# Substitutions in a nanobody against a DUF2442 protein

The target was a bacterial DUF2442 domain-containing protein.

Target sequence: MITLKTPDERIKTVVFEDQSLVVGLMDGRRISTPLAWYPSLASATSAQLDEWEIIGAGDALHWARFDEDLSVSAMLRGFSSAAPSSPEADTY

Starting nanobody, numbered sequentially along the chain: EVQLVESGGGVVQPGGSLRLSCAASGFTVSGVNLYWYRQAAGIERELIASILKSGSIGYVDSVKGRFTISRDNSENTMYLQMNSLRAEDTGLYYCAALEITRIRPGGYVIDEYWGQGTLVTVSS

Here is the predicted structure of the unmutated complex.
Amino acid sequence: MITLKTPDERIKTVVFEDQSLVVGLMDGRRISTPLAWYPSLASATSAQLDEWEIIGAGDALHWARFDEDLSVSAMLRGFSSAAPSSPEADTY
Amino acid sequence: EVQLVESGGGVVQPGGSLRLSCAASGFTVSGVNLYWYRQAAGIERELIASILKSGSIGYVDSVKGRFTISRDNSENTMYLQMNSLRAEDTGLYYCAALEITRIRPGGYVIDEYWGQGTLVTVSS
Repeated sequence: MITLKTPDERIKTVVFEDQSLVVGLMDGRRISTPLAWYPSLASATSAQLDEWEIIGAGDALHWARFDEDLSVSAMLRGFSSAAPSSPEADTY
Repeated sequence: EVQLVESGGGVVQPGGSLRLSCAASGFTVSGVNLYWYRQAAGIERELIASILKSGSIGYVDSVKGRFTISRDNSENTMYLQMNSLRAEDTGLYYCAALEITRIRPGGYVIDEYWGQGTLVTVSS
């Protein structure tokens, strides 16, 4: 019988590279999210990007400067309840 | 050696008050993010209050206005003042600390430390 690791979505590492936010989890998974999905982060300087704070149950990032929250669960879905083509979609 | 030790738990009647302490050793409380969690029987731990390295404070709605988080850098201790206690506040209360270390430009590692918990029982 294969014993699976217990999921642990608390954040262990935070890396900005190649215009992406790469978050490593305590359970060893890594999630790469393009900064372009979040216009405030995409236009931020590297100093402004570094201003994140861990919030929630250790499973989300917060930028007070941009009032931007980014949870691990949102990053894992990658796609909202609708398909994530919408970061570049027009809103009326 | 990094340690967090909670104290101040006990039995209290509804409407009463308790003050929890989280004494830290091996790091300074002013340099990290600090959190209080609670765990009721059969439920996952839930975050209830935070005080960040920046000094920013947050509470979940269920404790807002009743609980106050603070830290005392001279005593290297975090506190949770709990007022107007309710039966649903019963649980094991843990403190936690997150230490953030820059490993390179744009790269960080987060280390997480936990206490062993202190029990709070609210019953008439």

All structures and binding effects described here were computed, not measured experimentally.

## 1. K53→R and G107→V

Together, K53→R and G107→V were predicted to be strongly beneficial relative to the starting nanobody. In CDR3, valine packed against target V15, which glycine had only grazed, while R53 in CDR2 made little contact. Binder N33 gained a hydrogen bond to the target I54 backbone, and binder R104 lost its salt bridge to target E17. The added nonpolar packing may have helped, although neither substitution was tested alone. This variant became the reference, the design to build on and compare against.

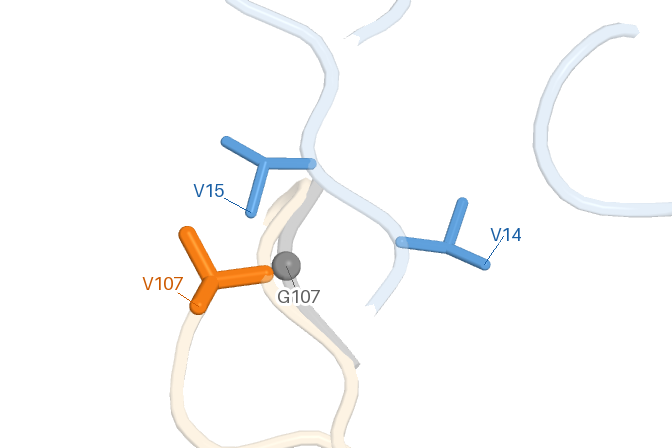
Binder G107→V beside target V14 and V15, with the old residue gray, the new one orange and target residues blue. Each close-up shows one of several predicted models, with close polar atoms joined by dashes; some don't hold up in repeat predictions, and the text doesn't count them.

## 2. L98→W and V109→E

The CDR3 pair L98→W and V109→E was predicted to be deleterious. Both original residues had touched the target only lightly, whereas tryptophan packed against target A57 and G58, and glutamate formed a salt bridge with target K12. Binder I110 lost its packing on target T13, so the additions may have disturbed the existing fit. Neither was kept.

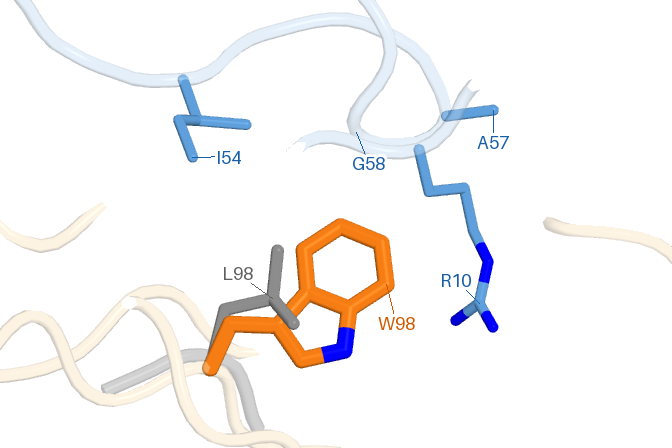
Binder L98→W with target R10, I54, A57 and G58.

## 3. L98→V

Alone, L98→V was predicted to be strongly deleterious and was discarded. Leucine had brushed target I54 and G58, but the shorter valine made no lasting contact. Hydrogen bonds from binder N33 and S54 to target I54 and E53, respectively, also disappeared, suggesting that leucine helped position the surrounding loops.

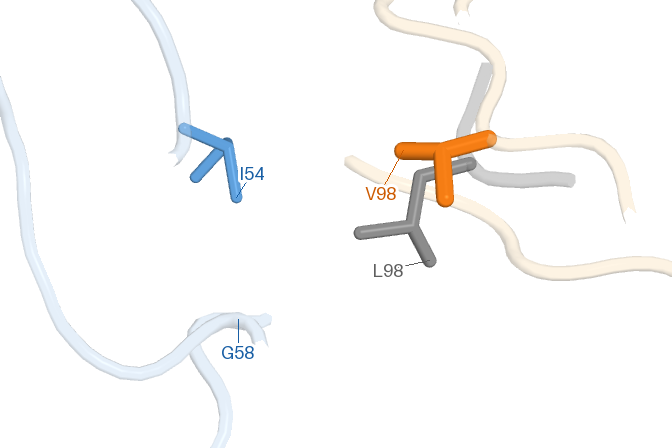
Binder L98→V with target I54 and G58.

## 4. Y35→H and D111→E

A deleterious effect was predicted for Y35→H with D111→E, so the reference stood. In CDR1, tyrosine had lightly touched target I54, G56 and G58, of which histidine reached only G56. Glutamate preserved the CDR3 salt bridge to target K12. These small differences did not clearly explain the result.

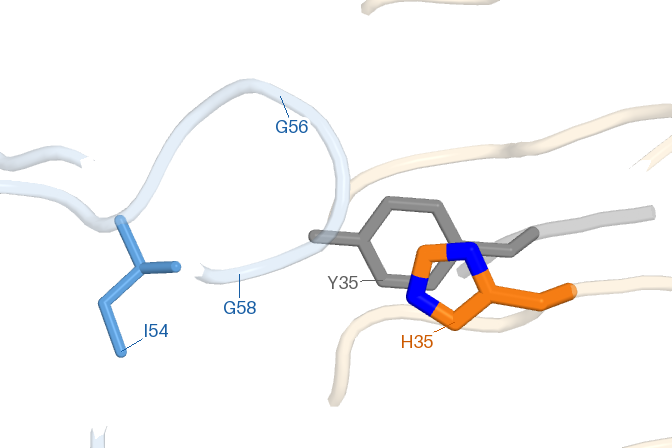
Binder Y35→H with target I54, G56 and G58.

## 5. G31→D and Y108→F

Combining G31→D with Y108→F was predicted to be beneficial, and both entered the reference. Position 31 in CDR1 made no stable contact before or after. Phenylalanine gave up tyrosine's hydrogen bond to target D50 but kept the backbone pairing with target V14 and the packing on V14, D50 and W52.

Target D50 instead gained a salt bridge with binder R102 and a hydrogen bond with the binder G106 backbone, while binder L52 and S54 lost contacts with target E53. Removing the hydroxyl may have freed D50 for its new partners, but that change was not isolated.

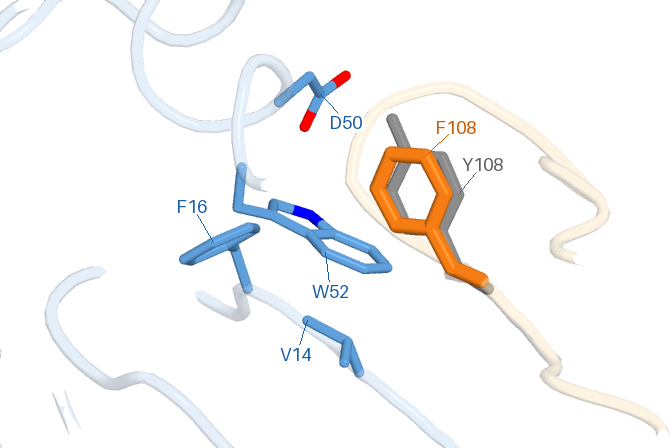
Binder Y108→F with target V14, F16, D50 and W52.

## 6. R102→N and I110→T

The variant carrying R102→N and I110→T was predicted to be deleterious and was set aside. Uncharged asparagine lost the salt bridge to target D50. Threonine kept the backbone pairing with target K12 and added hydrogen bonds, but gave up isoleucine's packing on target I11, T13 and I54. The new polar contacts apparently did not offset the combined losses.

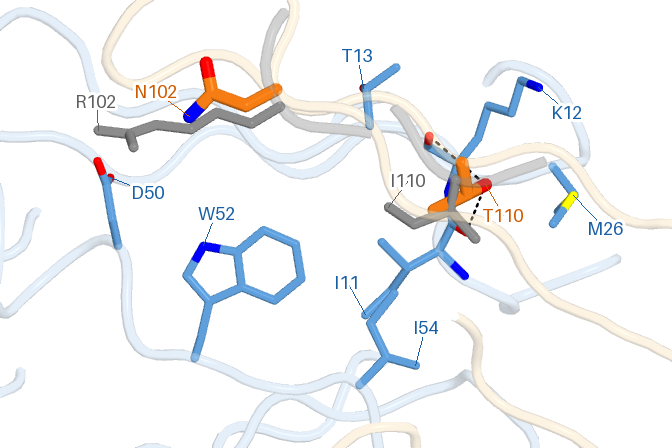
Binder R102→N and I110→T with target I11, K12, T13, D50 and I54.

## 7. L98→T and I110→D

For L98→T with I110→D, the predicted effect was strongly deleterious, and neither was retained. No reliable binding arrangement emerged, so the new contacts could not be assessed. Placing a charge where isoleucine had packed against target I11 and I54 was one plausible cause, and losing binder L98 was another.

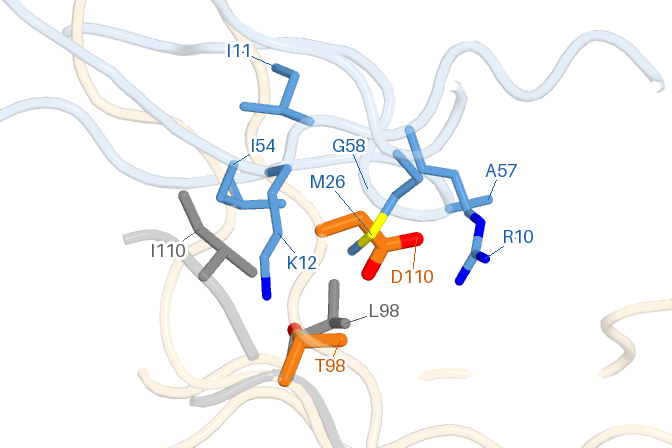
Binder L98→T and I110→D, overlaid on the reference pose, with target I11, K12, I54, A57 and G58.

## 8. R102→E

The charge reversal R102→E was predicted to be strongly deleterious. It replaced the salt bridge to target D50 with two neighboring negative charges, which probably repelled each other. Binder Y35 also lost its contacts with target G56 and A57, and new packing elsewhere did not compensate. The reference kept arginine.

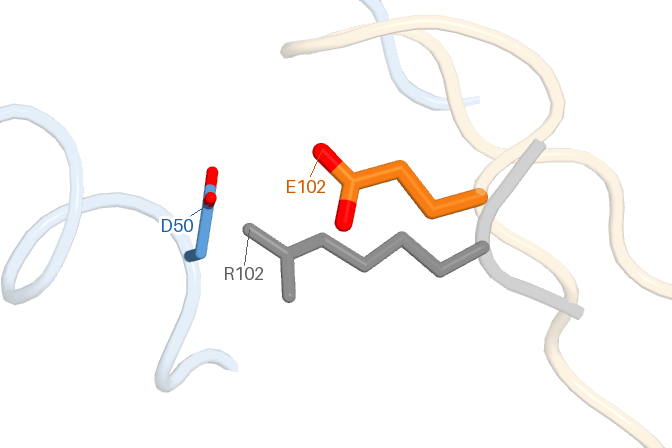
Binder R102→E with target D50.

## 9. G106→P

Substituting G106→P in CDR3 was predicted to be strongly deleterious, so glycine stayed. Its backbone had formed hydrogen bonds with the target F16 backbone and with target D50, whereas proline only skimmed target V14, V15 and F16. Proline lacks an amide hydrogen and restricts backbone geometry, which likely accounted for the lost bonds.

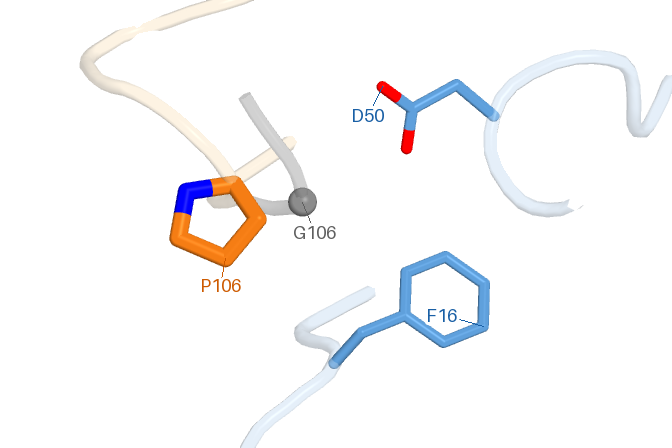
Binder G106→P with target F16 and D50.

## 10. L52→F and L98→P

Introduced together, L52→F and L98→P were predicted to be strongly deleterious and were dropped. In CDR2, phenylalanine extended leucine's packing on target I55 to G56, but proline lost the light contacts of position 98. Binder Y35 lost its hold on target G56 and A57, as did binder I100 on target I54. Either the bulkier ring or the constrained backbone could have been responsible.

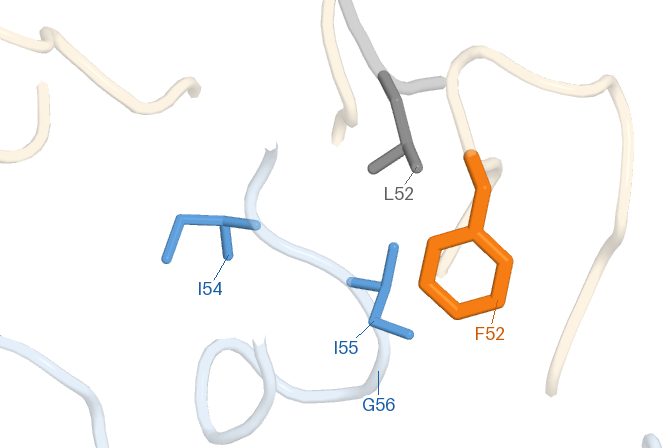
Binder L52→F with target I54, I55 and G56.

## 11. Y35→R and F108→I

The prediction for Y35→R with F108→I was strongly deleterious, leaving the reference unchanged. Tyrosine had bonded to the target G56 backbone and packed on target A57, while phenylalanine had rested against target V14, D50 and W52. The variant could not be placed reliably on the target, perhaps because it lacked one or both rings.

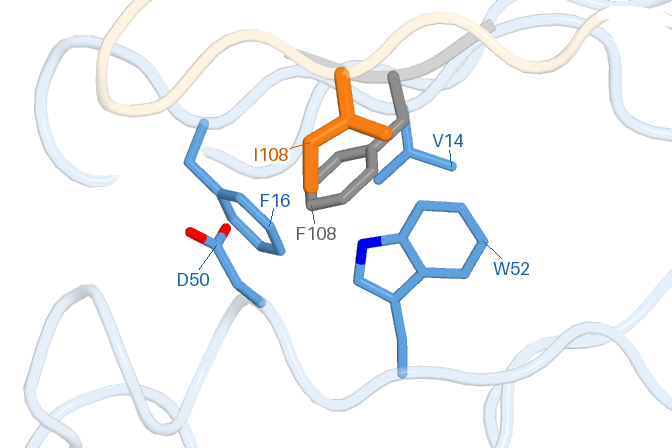
Binder F108→I with target V14, F16, D50 and W52.

## 12. I100→V

In CDR3, I100→V was predicted to be beneficial, and the variant became the reference. Valine, one carbon smaller, still packed against target W52 but no longer against target I54. The contacts did not explain the gain.

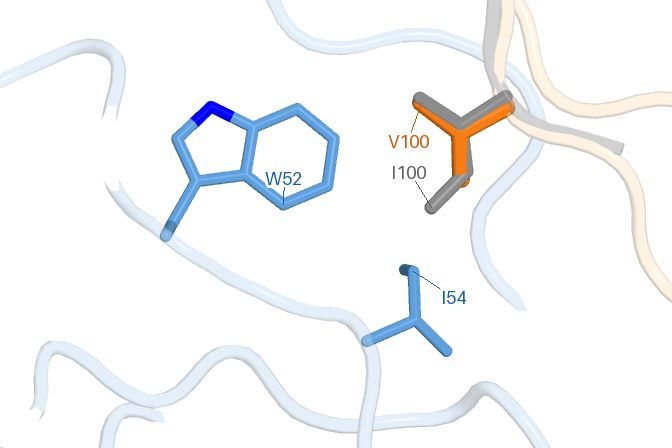
Binder I100→V with target W52 and I54.

## 13. R102→T and E112→L

Pairing R102→T with E112→L was predicted to be deleterious. Threonine lost the salt bridge to target D50. Leucine only grazed target R10, whereas glutamate had paired with its charge and packed on target M26. Extra nonpolar packing elsewhere seemed insufficient to replace these interactions, and neither substitution was kept.

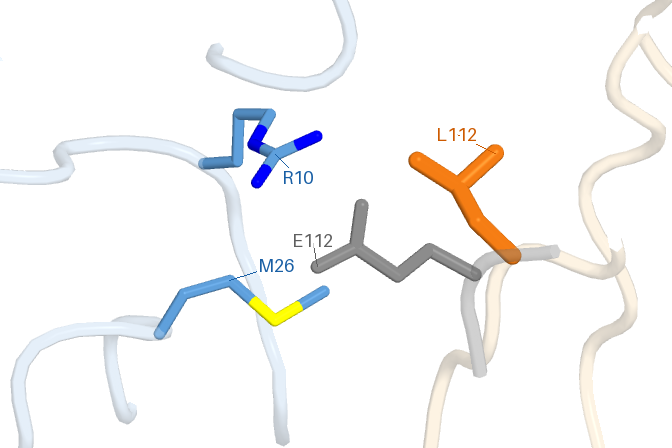
Binder E112→L with target R10 and M26.

## 14. G106→E

A strongly deleterious effect was predicted for G106→E, which was discarded. The backbone pairing with target F16 survived, but the bond to target D50 did not, and binder Y35 and I110 also lost contacts. Repulsion between glutamate and target D50 may have displaced the loop.

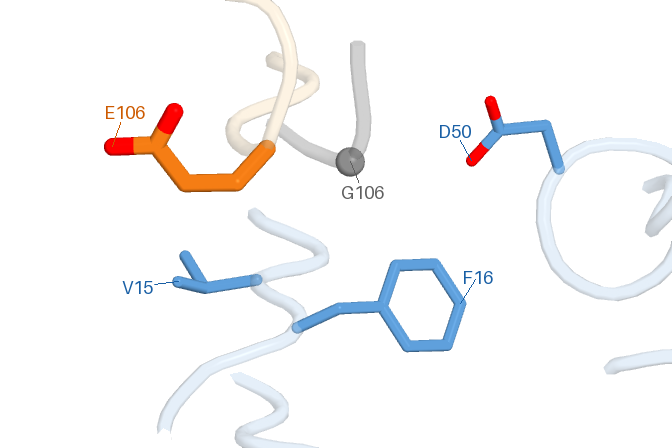
Binder G106→E with target V15, F16 and D50.

## 15. G106→H and V109→T

Jointly, G106→H and V109→T were predicted to be neutral, and the reference was retained. Histidine preserved glycine's backbone bonds, packed on target F16, S46 and D50, and formed hydrogen bonds with the latter two. Threonine bonded to the backbone of target K12, a residue valine had only brushed. The cost of stripping water from these polar groups may have canceled their contribution.

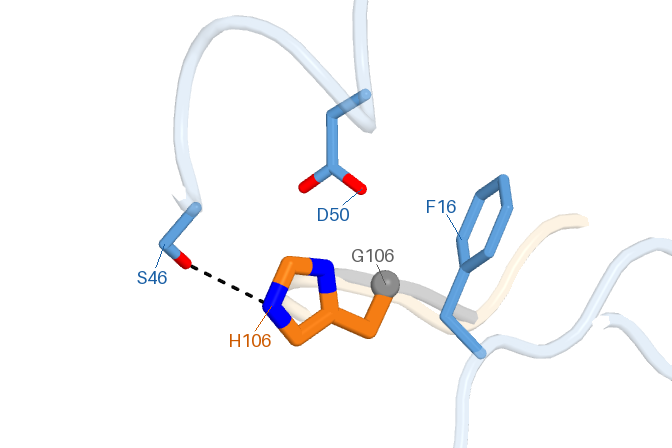
Binder G106→H with target F16, S46 and D50.

## 16. I110→P

By itself, I110→P was predicted to be strongly deleterious and was not adopted. No dependable model of the complex resulted. Isoleucine had combined backbone bonds to target K12 with packing on target I11, K12, T13 and I54, and proline probably disrupted both roles.

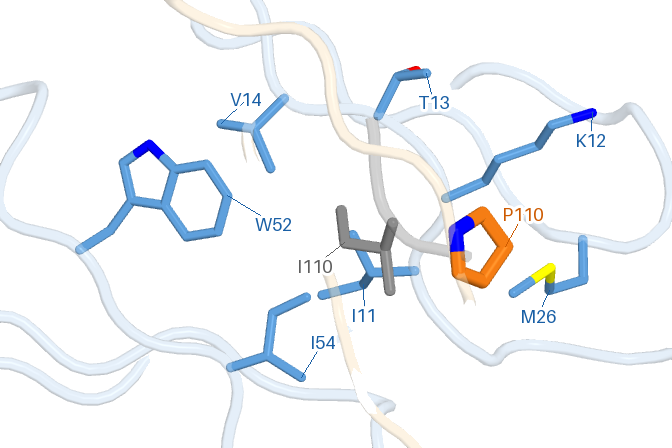
Binder I110→P with target I11, K12, T13 and I54.

## Best design and target preferences

The best design was variant 12, carrying G31→D, K53→R, I100→V, G107→V and Y108→F. Relative to the start, this set was predicted to be strongly beneficial, and its interface was modeled with confidence.

Final sequence: EVQLVESGGGVVQPGGSLRLSCAASGFTVSDVNLYWYRQAAGIERELIASILRSGSIGYVDSVKGRFTISRDNSENTMYLQMNSLRAEDTGLYYCAALEVTRIRPGVFVIDEYWGQGTLVTVSS

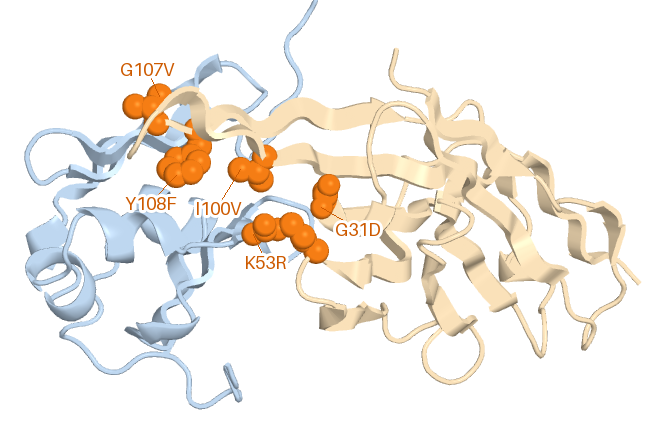
The final complex, with the target pale blue, the binder pale orange and side chains that differ from the start as orange spheres.

The predictions favored a CDR3 whose backbone at positions 106, 108 and 110 paired with target F16, V14 and K12. Nonpolar side chains accompanied this pairing: V100 on target W52, V107 on target V15, F108 on target V14 and W52, and I110 on target I11 and I54. Complementary charges surrounded it, with binder R102 facing target D50, and binder D111 and E112 facing target K12 and R10. Binder N33, Y35, L52 and framework L47 held the target stretch from I54 to A57, and leucine remained preferred at binder position 98 despite its sparse contacts.

The predictions disfavored acidic side chains near target D50, proline at binder positions 106 and 110, and shortening L98. Less certainly, because the evidence came from paired substitutions, they also disfavored polar residues at 110 and replacing Y35. Preserving backbone pairing and charge matching appeared to matter more than simply adding contacts.